The target is the bacterial small ribosomal subunit protein bS20.

Target sequence: MPVIKSAMKRVRTSEKAAARNRSQMSAMRTSIKAFEIAATNNAENANELLQTAYSRIDRAKSKGLIKANNAGRKKSRLAKMLSK

Starting binder sequence: NARIERLIHIPGIRRLALMLAEEEAAEGPEEEMSPKQWWALTKRTIRRVARRMGIRLSPSEVNRLAGLVLVRVAELAAQMQ

Predicted structure:
Amino acid sequence: MPVIKSAMKRVRTSEKAAARNRSQMSAMRTSIKAFEIAATNNAENANELLQTAYSRIDRAKSKGLIKANNAGRKKSRLAKMLSK
Amino acid sequence: NARIERLIHIPGIRRLALMLAEEEAAEGPEEEMSPKQWWALTKRTIRRVARRMGIRLSPSEVNRLAGLVLVRVAELAAQMQ
């Protein structure tokens, strides 16, 4: 059985990693958007959504998908939407 | 308010949360719903589902449930791989 099968397995592994990275970025963006909507519309769950967005930002930073400066700026911007 | 929290499990409302999470995860040149459109769609769908089921919701109850839908959307997006 051919080397082609091994090469296809390698390609799938690389595509799987790329899809996971896109999914992690999408989860971060979605959680941020949900929080922004909640904060703008005074939804009761805004603080819960903030904590979720923080967690997703931290995960993206930990995976190297965004830099620490970027993560800090994102968190600070979101916190300002709730604080006075 | 346990009454409102239970409504998140209604199939029409669960389907809304899933649709929003899936739409945000979609790739390519897509129609992006703005935050205002997202919020309006969420509230409109909640009112439609409640009306169909004979459930009365005050405006504050609609807003409360809409907030719970947003929480569910964030949860679903995190589960997608």

All structures and changes in binding described here are computed predictions, not measurements.

## Round 1: A74L + A77L

Introduced into the binder, A74L + A77L gives a predicted affinity far below that of the starting design. Binder A74 originally rests against target S31, and A77 against target T30; with the leucines, no reliable bound arrangement emerges. This face of the binder's helix 5 may lie too close to the target to accommodate both larger side chains.

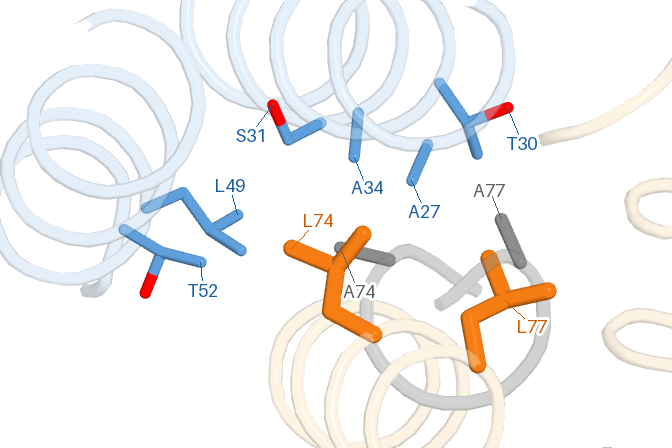
A74L + A77L near target T30, S31 and L49, with old side chains gray, new ones orange and target residues blue. Here and below, any dashes link polar atoms that lie close in one sampled model; a bond that most other predictions lack is treated as absent in the text.

## Round 2: E24L + L70V

Modelling E24L + L70V suggests much poorer binding to the target. In the starting design, binder E24 touches target T30 and forms a salt bridge with K33, while binder L70 nestles among target I37, A38 and L49. The variant cannot be placed with confidence. Either the lost charge or valine's shorter reach could be responsible.

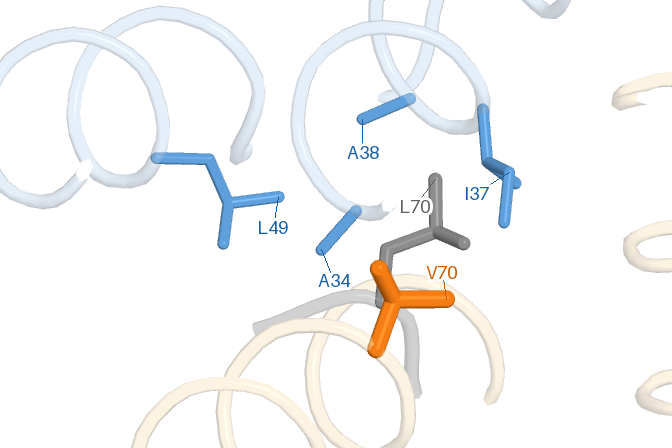
L70V beside target A34, I37, A38 and L49.

## Round 3: E27M + L70P

With E27M + L70P, the binder's hold on the target is predicted to be far looser. Methionine cannot keep the salt bridge from binder E27 to target R22, and proline probably distorts helix 5 while giving up leucine's hydrophobic contacts. No dependable complex is obtained.

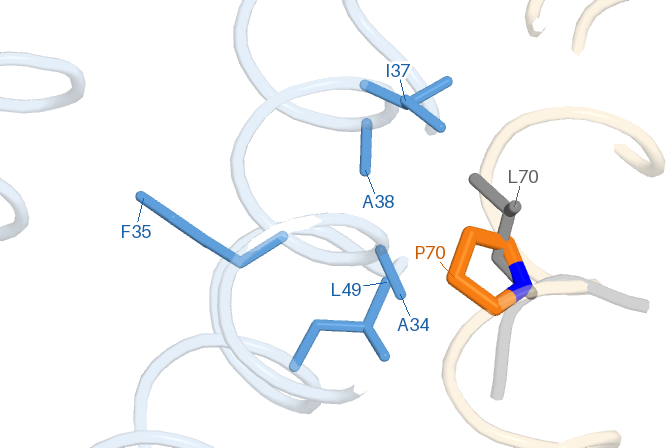
L70P, superimposed on the earlier design's pose, near target I37, A38 and L49.

## Round 4: P35L + G67Q

In short, P35L + G67Q is expected to bind much worse. Binder P35 lies against target I37, and binder G67 grazes target A43 and N45. Added bulk at either site could crowd the interface, though the variant's placement is too uncertain to show this.

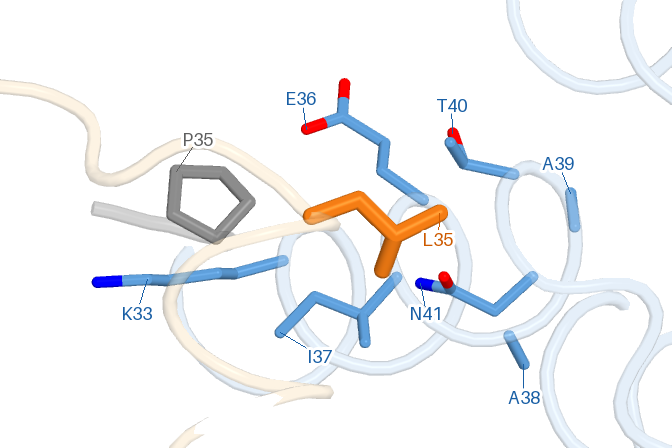
P35L, superimposed on the earlier design's pose, near target I37, T40 and N41.

## Round 5: S34K + L70Y

Evaluated for its effect on binding, S34K + L70Y receives a strongly unfavorable prediction. Binder S34 only brushes target K33, so a lysine here might bring like charges together. Tyrosine, meanwhile, may be too large for the patch that binder L70 occupies. Without a credible bound structure, both explanations remain tentative.

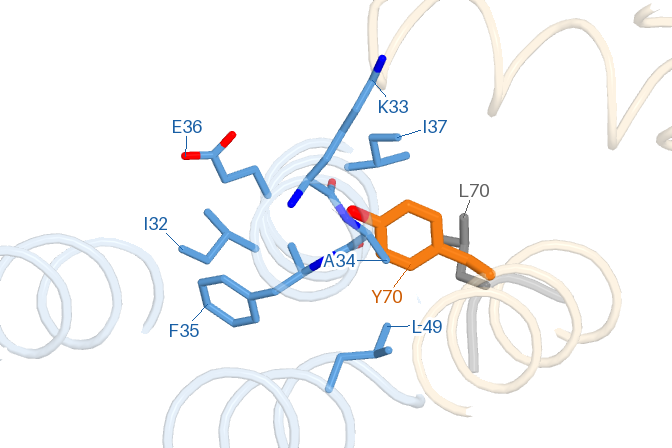
L70Y, superimposed on the earlier design's pose, near target A34, I37 and L49.

## Round 6: A74V

Introduced alone, A74V gives a greatly improved predicted affinity. Valine keeps alanine's contact with target S31 and also reaches L49 and T52. Its compact, branched side chain appears to fill space that alanine leaves empty. A74V is carried forward in the best design so far.

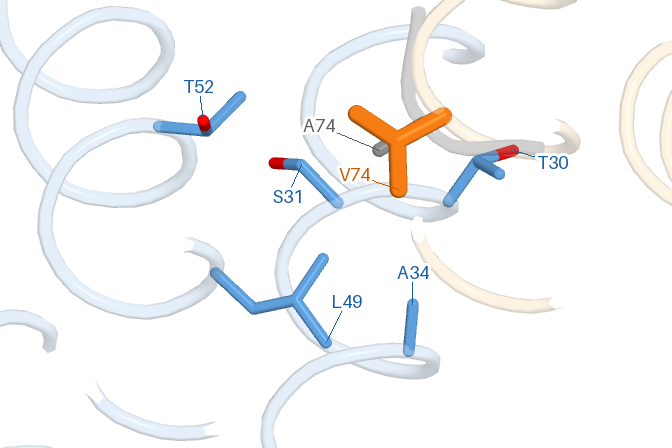
A74V beside target S31, L49 and T52.

## Round 7: A78E

Modelling A78E suggests poorer binding than the best design so far. Alanine makes only glancing contact with target A27 and R56, whereas glutamate lies against R56 and forms a salt bridge with it. These contacts do not explain the loss; perhaps the ion pair fails to repay the cost of stripping water from the charges.

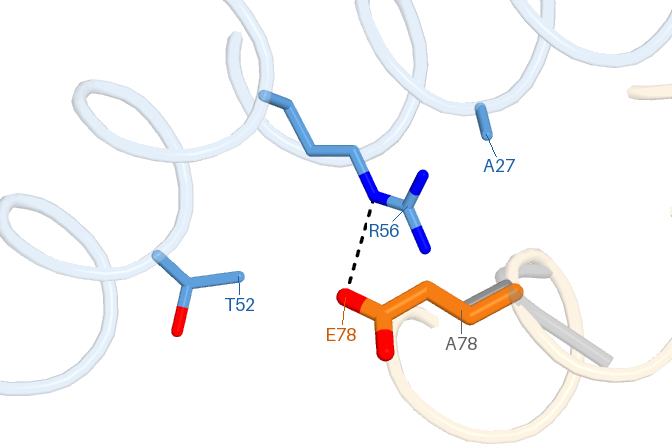
A78E beside target A27, T52 and R56.

## Round 8: S34W

The replacement is S34W, and the computed hold on the target is much looser. The serine, in a binder loop, scarcely meets target K33, yet tryptophan leaves no well-defined complex. A large ring may clash with the target or disturb the loop.

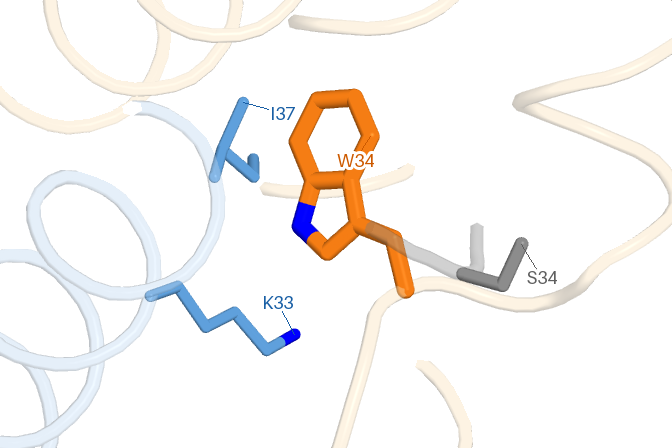
S34W near target K33 and I37.

## Round 9: G67T + V74E

For G67T + V74E, the forecast is far worse binding. Glutamate puts a charge where binder V74 fits against target S31, L49 and T52, and threonine adds bulk near target A43 and N45. The binder finds no convincing position. Burying a charge is a plausible cause, but its effect cannot be separated from that of losing the glycine.

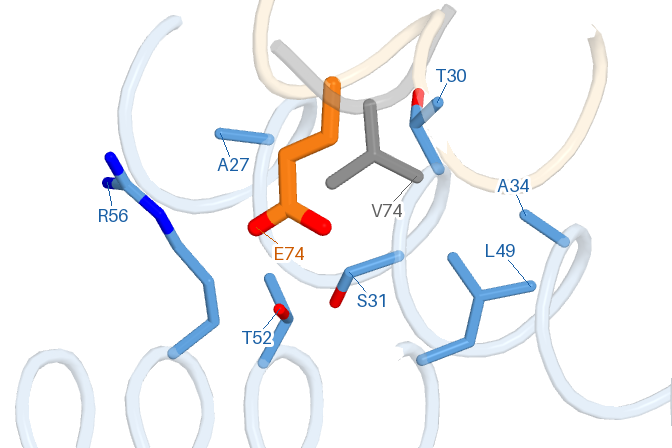
V74E, superimposed on the earlier design's pose, near target S31, L49 and T52.

## Round 10: E24V + T42I

When E24V + T42I is evaluated, the predicted effect on binding is favorable. Binder V24 still touches target T30 and K33, but gives up glutamate's salt bridge to K33 and backbone hydrogen bond to S26. Binder position 42 has no lasting target contact before or after. Elsewhere, binder E27 loses its salt bridge to target R22, and binder W38 its contact with target K33.

These losses do not account for the gain. Isoleucine might stabilize the binder's own fold, but neither replacement can be credited alone. Both are carried forward.

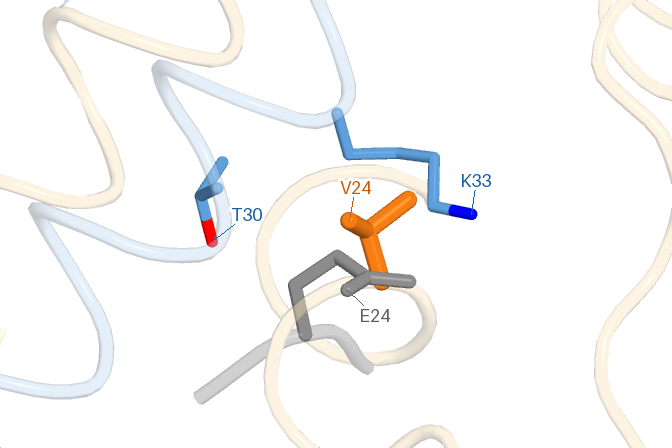
E24V beside target T30 and K33.

## Round 11: R64A + L70F

Placed in the best design so far, R64A + L70F severely compromises predicted affinity. Alanine removes the salt bridge from binder R64 to target E44, and phenylalanine puts a rigid ring where leucine fits target A34, I37, A38 and L49. As with valine, proline and tyrosine at position 70, no trustworthy complex results. Leucine's shape seems to matter, although each of these variants carries a second replacement.

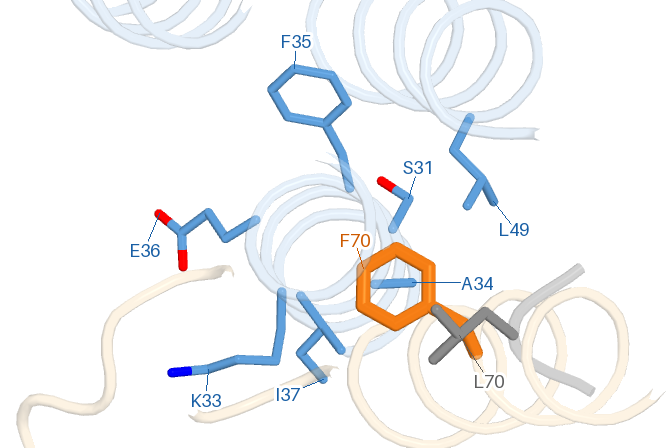
L70F, superimposed on the earlier design's pose, near target A34, I37 and L49.

## Round 12: M33L + L68K

Modelling M33L + L68K suggests essentially unchanged binding. Before and after, binder position 33 only skims target K33, and position 68 target N45, which may explain their tolerance. Binder V71 gains contact with target E48 without evident benefit, and neither replacement is kept.

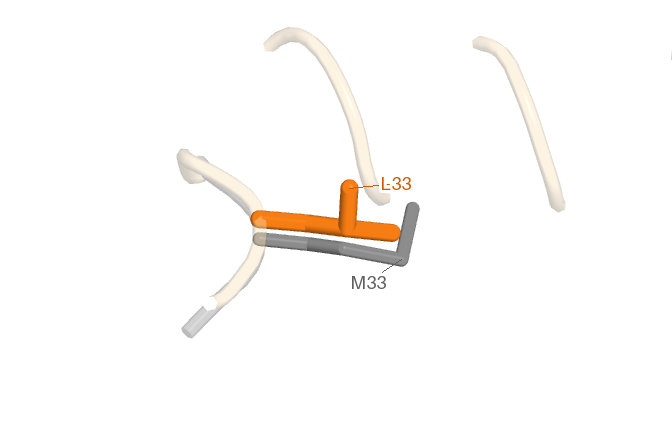
M33L, with no target residue near enough to be drawn.

## Round 13: W39T + G67T

With W39T + G67T, the modelled grip on the target is far looser. Binder W39 spreads across target I37, N41 and A43, a surface threonine is probably too small to cover. At position 67, threonine could instead crowd target N45. The bound arrangement becomes uncertain, and either replacement may contribute.

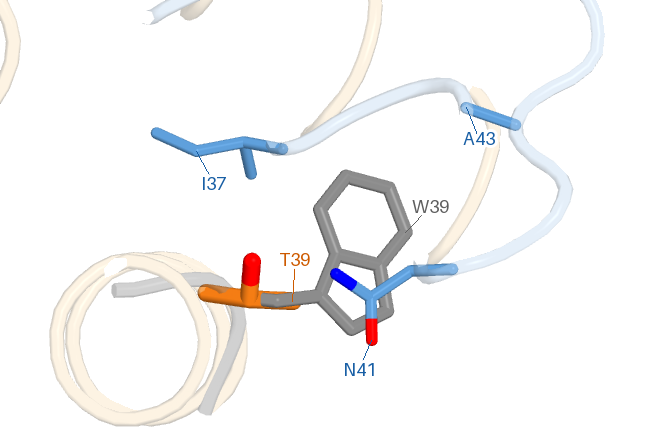
W39T, superimposed on the earlier design's pose, near target I37, N41 and A43.

## Round 14: V74Y

Put briefly, V74Y is expected to bind much worse. Where valine rests on target S31, tyrosine touches A27, T30 and S31 and hydrogen bonds to the backbone of A27 and S31. Binder V71 gains contact with target E48, but binder A77 loses target T30. Despite its new interactions, the ring may wedge helix 5 out of its close fit.

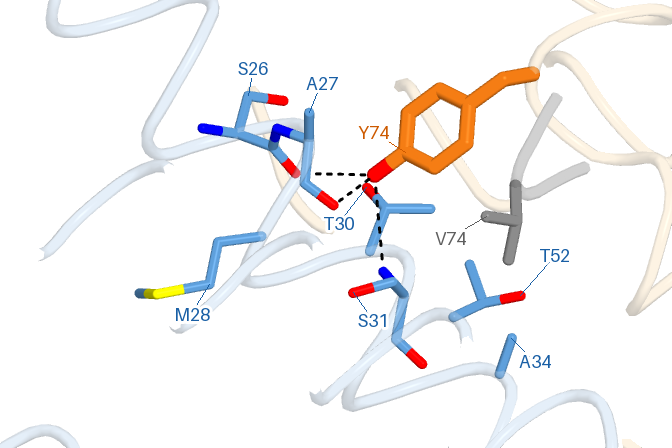
V74Y beside target A27, T30 and S31.

## Round 15: E23M + V71K

Assessed for binding, E23M + V71K earns a favorable prediction. Binder V71 touches target N45 and L49; lysine instead lies along target E48 and forms a salt bridge with it. Binder position 23 makes no persistent target contact in either form. The ion pair is an attractive explanation, although an indirect effect of methionine cannot be excluded. Both replacements join the best design so far.

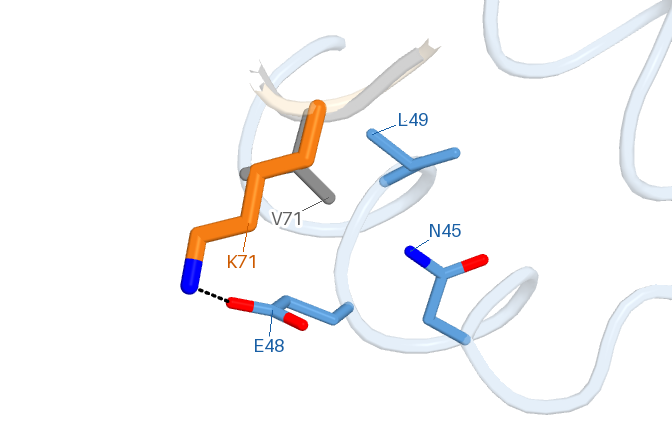
V71K beside target N45, E48 and L49.

## Round 16: G67Q + L68N

Introduced together, G67Q + L68N lowers predicted affinity. Glutamine preserves glycine's backbone hydrogen bond to target N45 and adds contacts with A43, E44 and N45, while asparagine loses leucine's faint touch on N45. Binder V24 gains contact with target K33, but binder W39 loses target A43. Glutamine may compete with the tryptophan for space, though L68N could also contribute. Neither is kept.

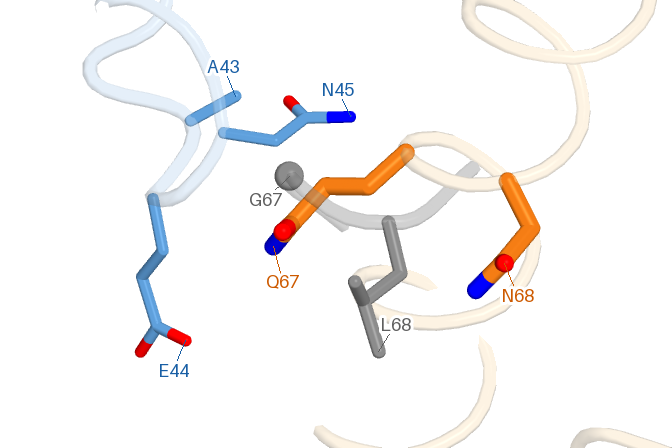
G67Q + L68N beside target A43, E44 and N45.

## What the target wants from a binder

The best design overall carries E23M + E24V + T42I + V71K + A74V. It is predicted to bind far better than the starting design, with a confidently modelled interface.

Final binder sequence: NARIERLIHIPGIRRLALMLAEMVAAEGPEEEMSPKQWWALIKRTIRRVARRMGIRLSPSEVNRLAGLVLKRVVELAAQMQ

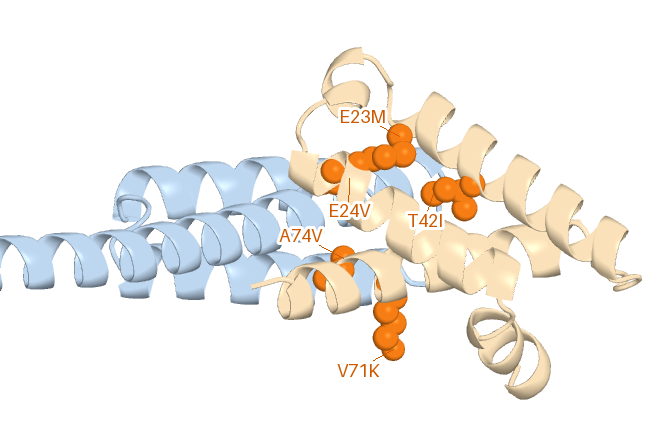
The final complex, with the target pale blue, the binder pale orange and the side chains that differ from the start as orange spheres.

The predictions favor a closely fitted hydrophobic center around target I37, covered by binder P35, W38, W39 and L70. A broad aromatic side chain at 39 also reaches target N41 and A43, and leucine at 70 meets target A34 and A38. Target T30 and S31 appear to suit compact nonpolar partners: binder V24, A77 and V74. Valine at 74 has the clearest support, since its benefit is seen in isolation.

Around this center, the favored design pairs binder E27 with target R29, binder R64 with target E44, and binder K71 with target E48. Binder G67 supplies a backbone hydrogen bond to target N45 without adding bulk.

The predictions argue against tryptophan at binder position 34, tyrosine at 74 and glutamate at 78, even though the last two add contacts. Less directly, paired replacements caution against changing L70, shrinking W39, enlarging G67 or A77, and putting a charge at 74.